The target was RnhA, a protein from Thermoplasmata, and the sequence used may represent one domain of it. Its binding site was mostly helical, with hydrophobic side chains bordered by charged residues and short stretches of loop.

Target sequence: MYQIFSDGGSRGNPGPSAYAIVVTKDDKVIFKGSEYLGINTNNYAEYRGLIAGLTKAIELKAENVDFIMDSQLVIKQMNGEYKVKAENIKNLYLDAKALSSMIPNIRFRNVRRTEMLIPMADALLNIELDNHQ

The binder was a nanobody (VHH) of 117 residues, with three binding loops, CDR1 to CDR3, on a supporting framework.

Starting sequence: EVQLVESGGGLVQPGRSLTLSCAASGFTIGGWILGWYRQAPGKQRELVAAIYDDRTKYADSVKGRFTISRDNAKNSIYLQMNSLRPEDTALYYCAARNLRRYLPFYWGQGTQVTVSS

The two are predicted to dock like this:
């Protein structure tokens, strides 16, 4: 069982932005990653973190994935509960949907920012942003 | 320039077979995620079949009827579609994605498959 924790954000909206992901297998952290994205919106960064996490799951050949974010909007869009209307996000959404379709069993869950390993992803995100002042 | 060009679509009767082909250029398909997606009118684009490394994935609605394959020497991807049904009617897209860094899926223009009596 793989779990993927993703956090993305910006300082300002738009502003300096990044994402971070944390991947566990059977509750053991096996990967941590982050990337500075330049000047972008919070939603852009959230989707880039989603795409990075999905890409990593495919590289790992993960068959059972629990994908966790603190973004209710992104999670509801991926679960088909909300429509994606913004043109600048539609291509990211299409890419994320295509990637997720290649994972046999995937679930998207929204949790509070303080829950599970979201705080670890948030810490990595802030380190990434601090390193690109 | 990465390009994907689909061919082999058409109008066929239920129960018949078609083979879709996708010629890739501008990259070598080995090591890439390769797939077929389809979009019926009024519906979202959905996975039909995907292949990467030694794994294949099929949508439940096509399992046992469709087979994805690739030919690295011809830099091409194929979809064998057997026992076609009216609900298989859609625009079929070839798709490819490199995993090494952020690059979105590359998509072909699509080839129409229409299954009708």
């Amino acid at each position: 069982m793989y779990q993927i924790f993703s956090d993305g954000g910006s300082r300002g909206n738009p502003g300096p932005s990044a994402y971070a992901i944390v991947v566990t297998k059977d509750d053991k952290v096996i990967f941590k990653g982050s990337e500075y994205l330049g000047i972008n919106t919070n939603n852009y960064a959230e989707y880039r973190g989603l795409i990075a996490g999905l890409t990593k799951a495919i590289e790992l050949k993960a068959e059972n994935v629990d994908f966790i974010m603190d973004s209710q909007l992104v999670i509801k869009q991926m679960n088909g509960e909300y429509k994606v209307k913004a043109e600048n996000i539609k291509n990211l959404y299409l890419d994320a949907k295509a990637l997720s379709s290649m994972i046999p069993n995937i679930r998207f869950r929204n949790v509070r920012r303080t829950e599970m390993l979201i705080p670890m992803a948030d810490a990595l995100l802030n380190i990434e942003l601090d390193n690109h002042q | 320039e990465v390009q994907l060009v689909e061919s082999g679509g058409g109008l066929v009767q239920p129960g018949r077979s078609l083979t879709l082909s996708c010629a890739a250029s501008g990259f070598t398909i080995g090591g890439w995620i390769l797939g077929w997606y389809r979009q019926a009118p009024g519906k979202q684009r959905e996975l039909v079949a995907a292949i990467y490394d030694d794994r294949t994935k099929y949508a439940d609605s096509v399992k046992g009827r469709f087979t994805i394959s690739r030919d690295n020497a011809k830099n091409s991807i194929y979809l064998q579609m057997n026992s076609l049904r009216p609900e298989d009617t859609a625009l079929y897209y070839c798709a490819a994605r490199n995993l090494r860094r952020y690059l979105p899926f590359y998509w072909g223009q699509g080839t129409q498959v229409t299954v009708s009596s």

Residues are numbered sequentially along each chain, without an antibody numbering scheme. Every structure and every verdict on binding here came from computation, not from experiment. Each candidate was made from the working design, the best found up to that point, and compared with it.

## Candidate 1: position 57

Lys57Gln, in CDR2, was expected to enhance affinity. The lysine had only grazed the target stretch from Ser101 to Pro104, whereas glutamine rested against the target's Met102 and Pro104. A shorter, neutral side chain may have been easier to settle beside these nonpolar residues, since taking a charge out of water is costly. Gln57 entered the working design.

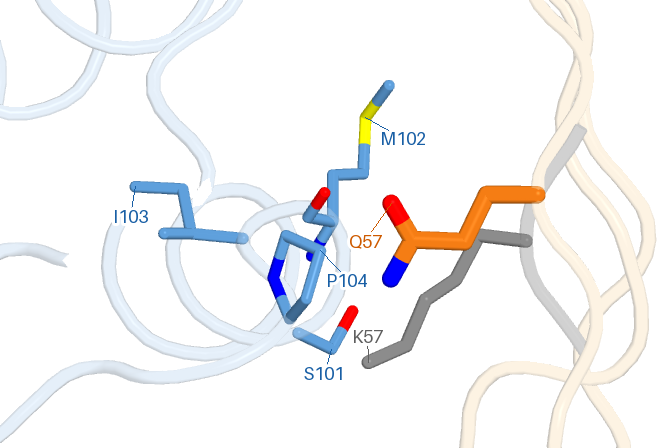
Lys57Gln is shown with the old side chain in gray, the new one in orange, and target Ser101, Met102, Ile103 and Pro104 in blue. Each close-up shows one of several predicted models, with close polar atoms joined by dashes; only those that persist from model to model count as bonds in the text.

## Candidate 2: positions 57 and 97

Gln57Asn + Arg97Leu was expected to reduce affinity sharply and was discarded. Gln57 had lain against target Met102 and Pro104, while Arg97 in CDR3 had hydrogen-bonded to target Thr55, formed a salt bridge with Asp95 and touched Leu99. Both replacements shortened an interface side chain, but the complex could not be modelled reliably, and neither could be blamed alone.

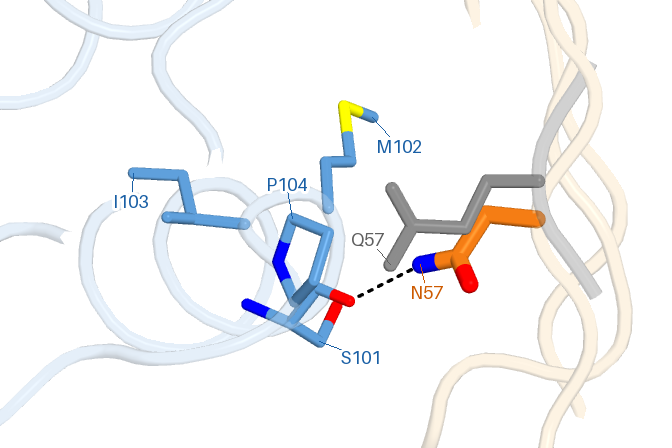
Gln57Asn is shown beside target Ser101, Met102, Ile103 and Pro104.

## Candidate 3: position 55

Expected affinity fell with Arg55Gln in CDR2. Arginine had leaned on target Lys61, hydrogen-bonded to its backbone and formed a salt bridge with target Glu63. Glutamine kept only the packing, suggesting that this target loop was better served by a long, positively charged hydrogen-bond donor. Arg55 stayed.

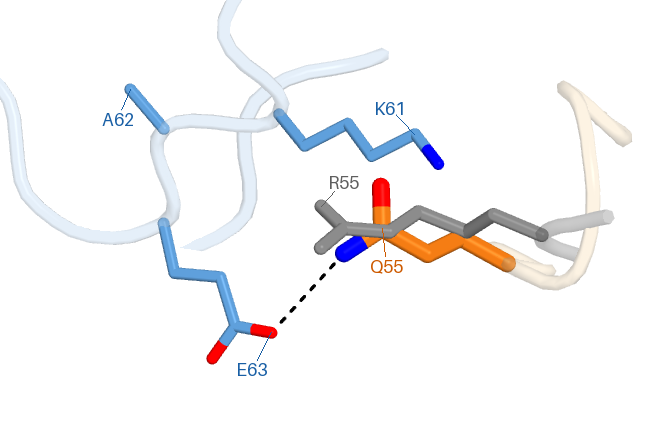
Arg55Gln appears with target Lys61, Ala62 and Glu63.

## Candidate 4: position 97

Arg97Gln was expected to reduce affinity greatly. Arginine had spanned the target's Thr55, Asp95 and Leu99, but with glutamine no dependable binding arrangement emerged. The smaller polar side chain may have filled that space poorly, although the result did not reveal which of arginine's interactions mattered. The working design was unchanged.

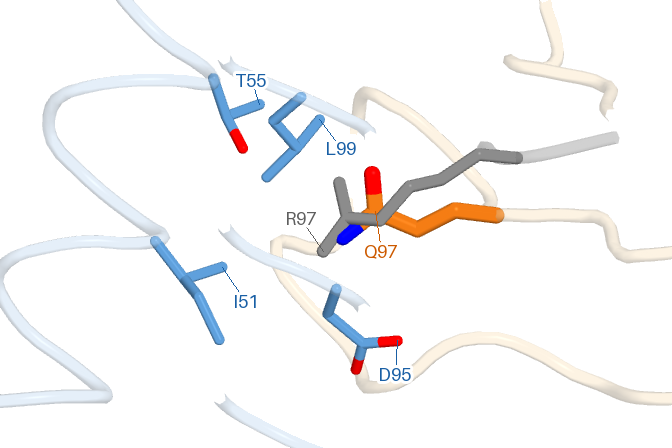
Arg97Gln is drawn among target Ile51, Thr55, Asp95 and Leu99.

## Candidate 5: position 55

Arg55Asn reduced expected affinity and was not kept. Like glutamine, asparagine still touched target Lys61 but lacked the backbone hydrogen bond and the salt bridge to target Glu63. Nearby, binder Tyr52 gained contact with Lys61, while binder Asp54 lost its salt bridge to that lysine and binder Gln57 left target Met102. Neither neutral amide seemed able to stand in for arginine's reach and charge.

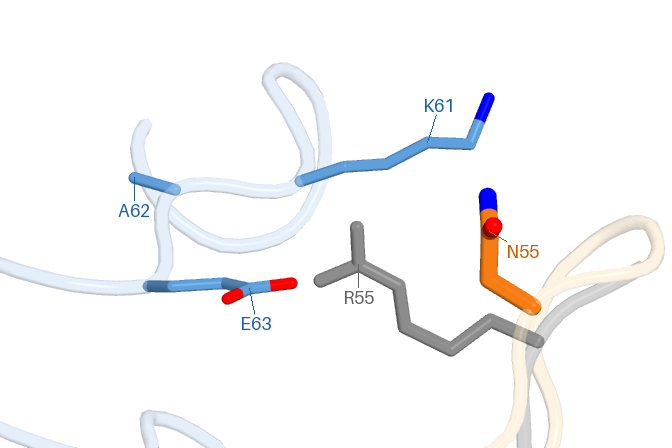
Arg55Asn is shown next to target Lys61, Ala62 and Glu63.

## Candidate 6: position 102

The CDR3 replacement Tyr102Pro was expected to reduce affinity. Tyrosine had lain against target Arg48 and Ile51, whereas proline only skimmed Arg48 and Asp95. The binder shifted, gaining framework contacts with target Val84 and Leu94, but its Ile33 lost target Ile58 and Met102, and its Tyr37 lost a hydrogen bond to the backbone of target Ala98. The aromatic ring probably helped set the binder's orientation, and it was retained.

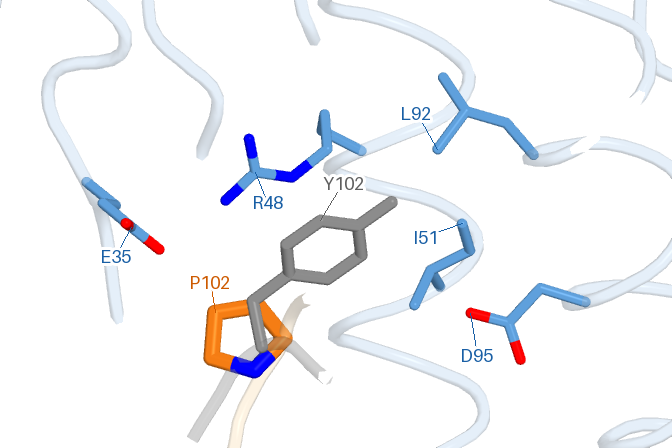
Tyr102Pro appears with target Glu35, Arg48, Ile51, Leu92 and Asp95.

## Candidate 7: positions 53 and 105

A large reduction in affinity was expected from Asp53Leu + Phe105Gln. Asp53 in CDR2 had paired with target Lys61. Phe105 in CDR3 had covered target Ala98 and Leu99 while its backbone hydrogen-bonded to target Asp95. The candidate could not be placed convincingly and was dropped. Losing the charge pair, the hydrophobic cover or both could have been responsible.

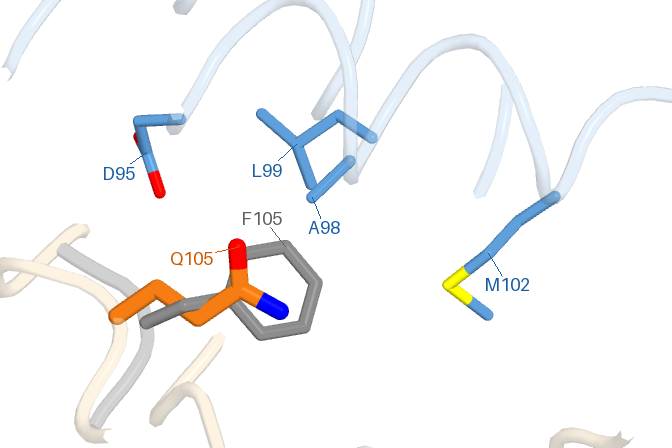
Phe105Gln, laid onto the earlier design's pose, is shown with target Asp95, Ala98, Leu99 and Met102.

## Candidate 8: position 104

Pro104Ile, in the binder's CDR3, was expected to reduce affinity severely. The proline had made only glancing contact with target Asp95, yet its replacement left no trustworthy model of the complex. Direct contacts did not explain this. Because proline restricts the backbone, it may have shaped the loop carrying binder Tyr102 and Phe105. It remained in place.

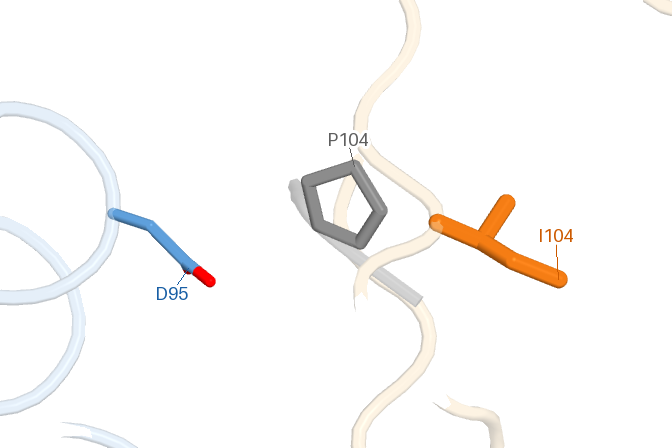
Pro104Ile is drawn near target Asp95.

## Candidate 9: position 52

With Tyr52Trp in CDR2, expected affinity rose. In the working design, tyrosine had scarcely reached target Ile58. Tryptophan pressed against both Ile58 and Met102 of the target and hydrogen-bonded to the Ile58 backbone. Its larger ring system, which carries an NH donor, plausibly closed a gap over this hydrophobic patch. Although binder Leu99 lost contact with target Thr55, Trp52 was carried forward alongside Gln57.

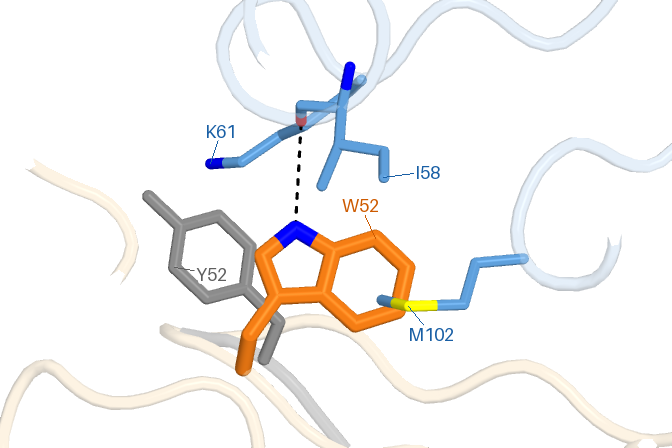
Tyr52Trp is shown with target Ile58, Lys61 and Met102.

## Candidate 10: positions 50 and 105

Ala50Gly + Phe105Pro was expected to reduce affinity markedly and was set aside. In CDR2, glycine all but lost alanine's contact with target Met102. Proline touched target Asp95 but gave up phenylalanine's backbone hydrogen bond to it, along with the packing against target Ala98 and Leu99. Proline has neither a backbone NH nor an aromatic ring, which fitted those losses. Binder Tyr37 and Trp52 also lost hydrogen bonds, despite new contacts elsewhere. The effects of the two replacements could not be separated.

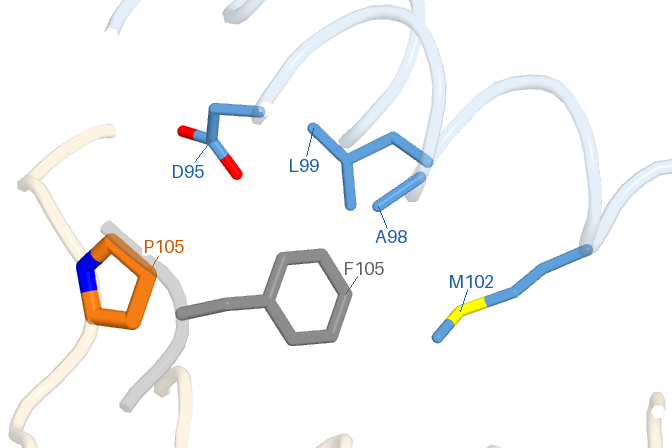
Phe105Pro appears beside target Asp95, Ala98, Leu99 and Met102.

## Candidate 11: position 33

In CDR1, Ile33Gln brought a steep drop in expected affinity. Isoleucine had nestled against target Ile58 and Met102, and the glutamine version yielded no reliable complex. An amide probably suited this greasy patch poorly, as it would surrender water without finding good hydrogen-bond partners. The replacement was rejected.

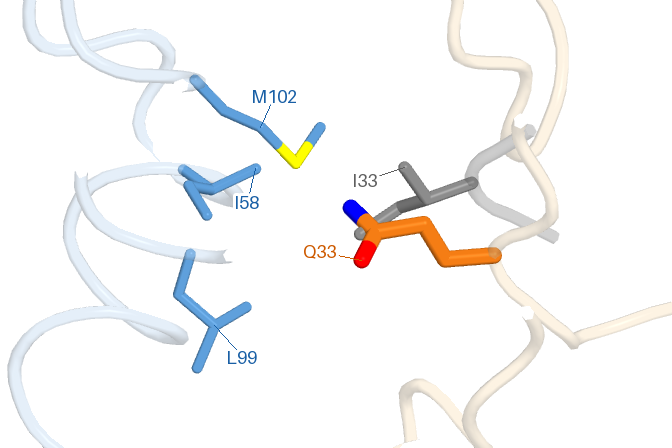
Ile33Gln is drawn with target Ile58, Leu99 and Met102.

## Candidate 12: position 105

Phe105Thr was expected to reduce affinity substantially. Phenylalanine had covered target Ala98 and Leu99, while the threonine candidate's position on the target was uncertain. This replacement isolated position 105, and it suggested that a small, partly polar side chain could not substitute for a broad ring lying on the helix. Phe105 stayed.

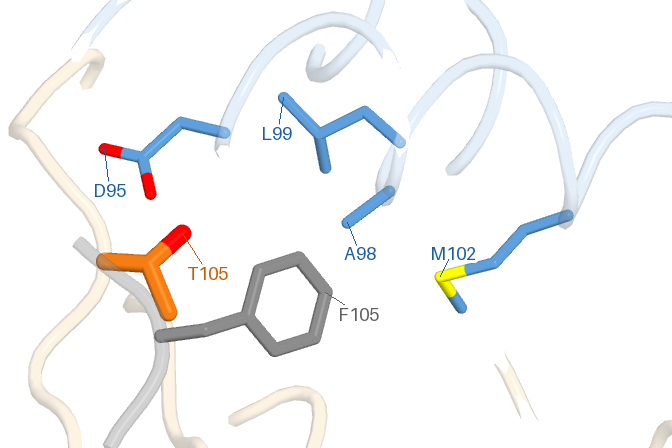
Phe105Thr is shown against target Asp95, Ala98, Leu99 and Met102.

## Candidate 13: positions 50 and 53

For Ala50Leu + Asp53Gln, expected affinity was far lower. Ala50 had sat against target Met102, whereas Asp53 by now only brushed target Lys61. No credible bound structure was obtained. Leucine may have crowded a space suited to a methyl group, but the paired change left that unproven, and neither replacement was kept.

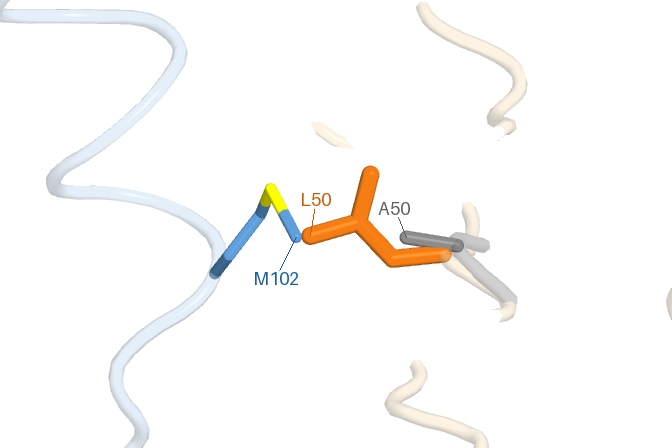
Ala50Leu, laid onto the earlier design's pose, appears beside target Met102.

## Candidate 14: position 52

Trp52Pro was expected to reduce affinity. Proline hardly reached target Ile58 and Met102 and lacked tryptophan's hydrogen bond to the Ile58 backbone. Binder Tyr37, Gln57 and Phe105 gained interactions with Met102, while binder Arg55 stopped packing against target Lys61. The rearrangement apparently did not make up for the missing ring, and Trp52 was retained.

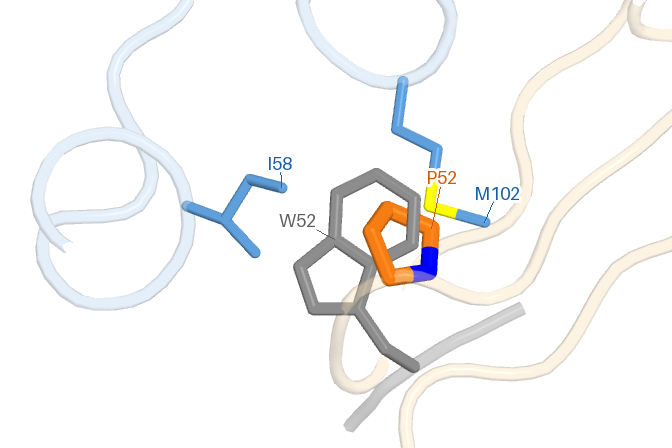
Trp52Pro is shown with target Ile58 and Met102, with the old binder laid onto the new pose.

## Candidate 15: position 54

Asp54Tyr in CDR2 lowered expected affinity. Aspartate had formed a salt bridge with target Lys61, but tyrosine found no lasting partner. Binder Trp52 also lost its hydrogen bond, and binder Gln57 parted from target Pro104. A complementary charge seemed more useful here than aromatic bulk, and the working design kept Asp54.

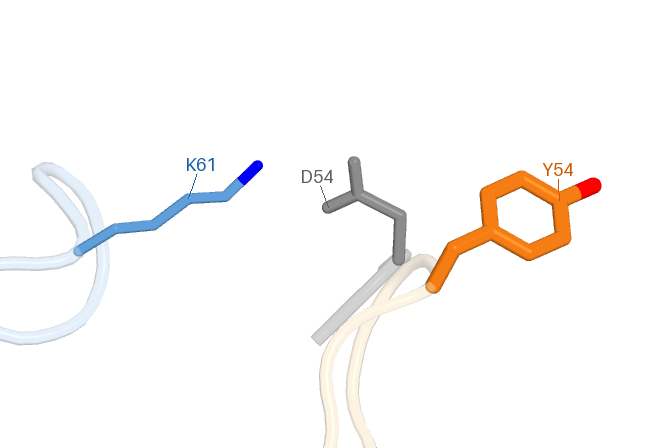
Asp54Tyr is drawn next to target Lys61.

## Candidate 16: positions 57 and 97

Gln57Lys + Arg97Phe was expected to reduce affinity sharply and was not adopted. Lysine kept contact with target Met102 but not Pro104. Phenylalanine lay against target Thr55 and Leu99, without arginine's hydrogen bond or salt bridge. Binder Tyr102 gained contact with target Thr55, but in CDR2, Trp52 lost its hold on target Ile58 and Asp54 its pairing with target Lys61. This candidate alone could not show which replacement was at fault.

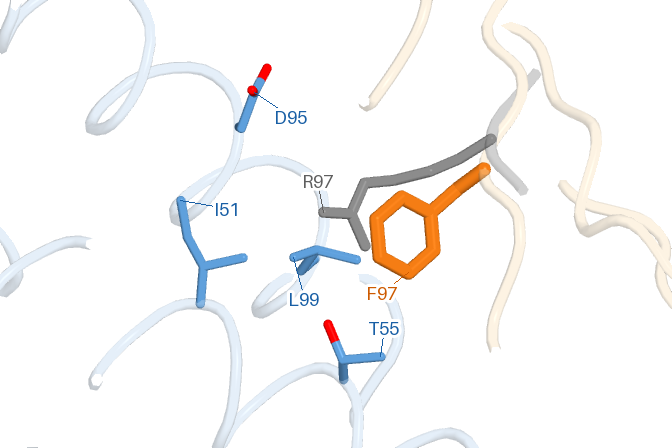
Arg97Phe appears among target Ile51, Thr55, Asp95 and Leu99.

## Candidate 17: position 97

Arg97Phe alone was expected to enhance affinity, and it joined the working design. The ring again rested on target Thr55 and Leu99. The salt bridge to target Asp95 disappeared, but binder Tyr102 now hydrogen-bonded to that aspartate and touched target Leu92. Target Met102 gained contact with binder Tyr37 and lost it with Trp52.

Position 97 therefore did not require a charge, and filling the space with a large side chain probably mattered more. The comparison also implicated the return to Lys57 in the previous candidate's decline, showing how one replacement can mask another's benefit.

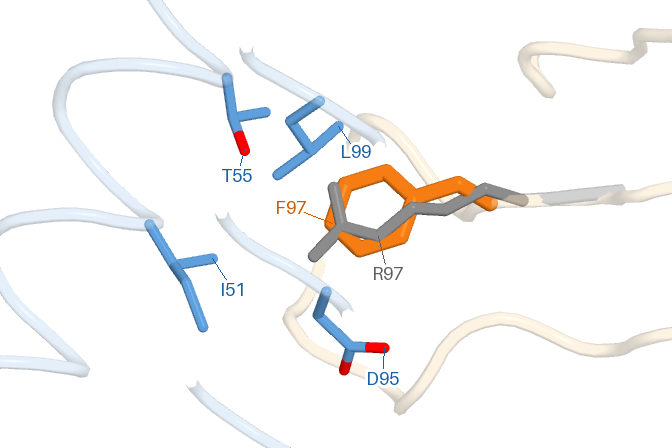
Arg97Phe is shown with target Ile51, Thr55, Asp95 and Leu99.

## Candidate 18: positions 33 and 103

Together, Ile33Leu + Leu103Asp enhanced expected affinity, and both were kept. Leucine at position 33 preserved the hydrophobic contact with target Met102 but lost isoleucine's contact with Ile58. Position 103 in CDR3 had no persistent contact with the target before or after. The contacts did not account for the gain, and neither replacement could be credited separately.

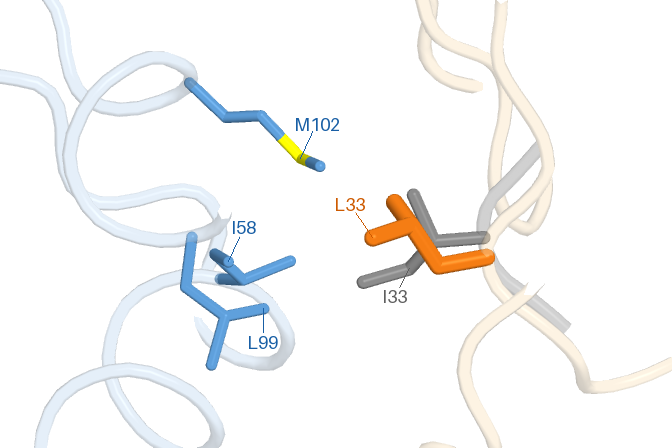
Ile33Leu is drawn beside target Ile58, Leu99 and Met102.

## The resulting design

The best design overall was candidate 18, which carried Ile33Leu + Tyr52Trp + Lys57Gln + Arg97Phe + Leu103Asp. These replacements were expected to enhance affinity greatly over the starting nanobody, and the interface was predicted with confidence.

Final sequence: EVQLVESGGGLVQPGRSLTLSCAASGFTIGGWLLGWYRQAPGKQRELVAAIWDDRTQYADSVKGRFTISRDNAKNSIYLQMNSLRPEDTALYYCAAFNLRRYDPFYWGQGTQVTVSS

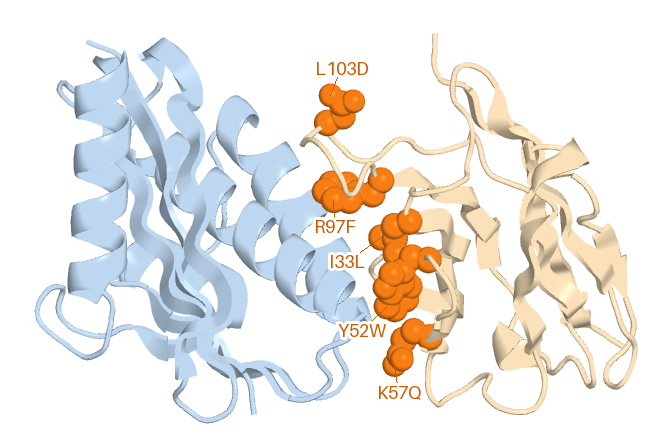
The whole final complex is shown with the target in pale blue, the binder in pale orange and the side chains that differ from the start as orange spheres.

## What this target wanted

The predictions favored hydrophobic cover for the target's helices, much of it aromatic. Binder Trp52 lay on target Ile58, Phe97 on Thr55 and Leu99, Tyr102 on Arg48, Ile51 and Leu92, and Phe105 on Ala98 and Leu99. Around target Met102, they favored an aliphatic residue at binder position 33, alanine at 50 and glutamine over lysine at 57. Framework Tyr37 and Leu47 also lined this patch but were never varied.

Polar partners completed the favored interface. Binder Asp54 and Arg55 matched the charges of target Lys61 and Glu63, respectively, while binder Tyr102 and the backbone of Phe105 hydrogen-bonded to target Asp95.

The predictions argued against glutamine at binder positions 33 or 97, threonine at 105, neutral amides at 55 and tyrosine at 54. They also disfavored proline in place of the rings at 52 and 102, yet favored keeping the binder's own Pro104, which hardly met the target and may instead have held CDR3 in shape.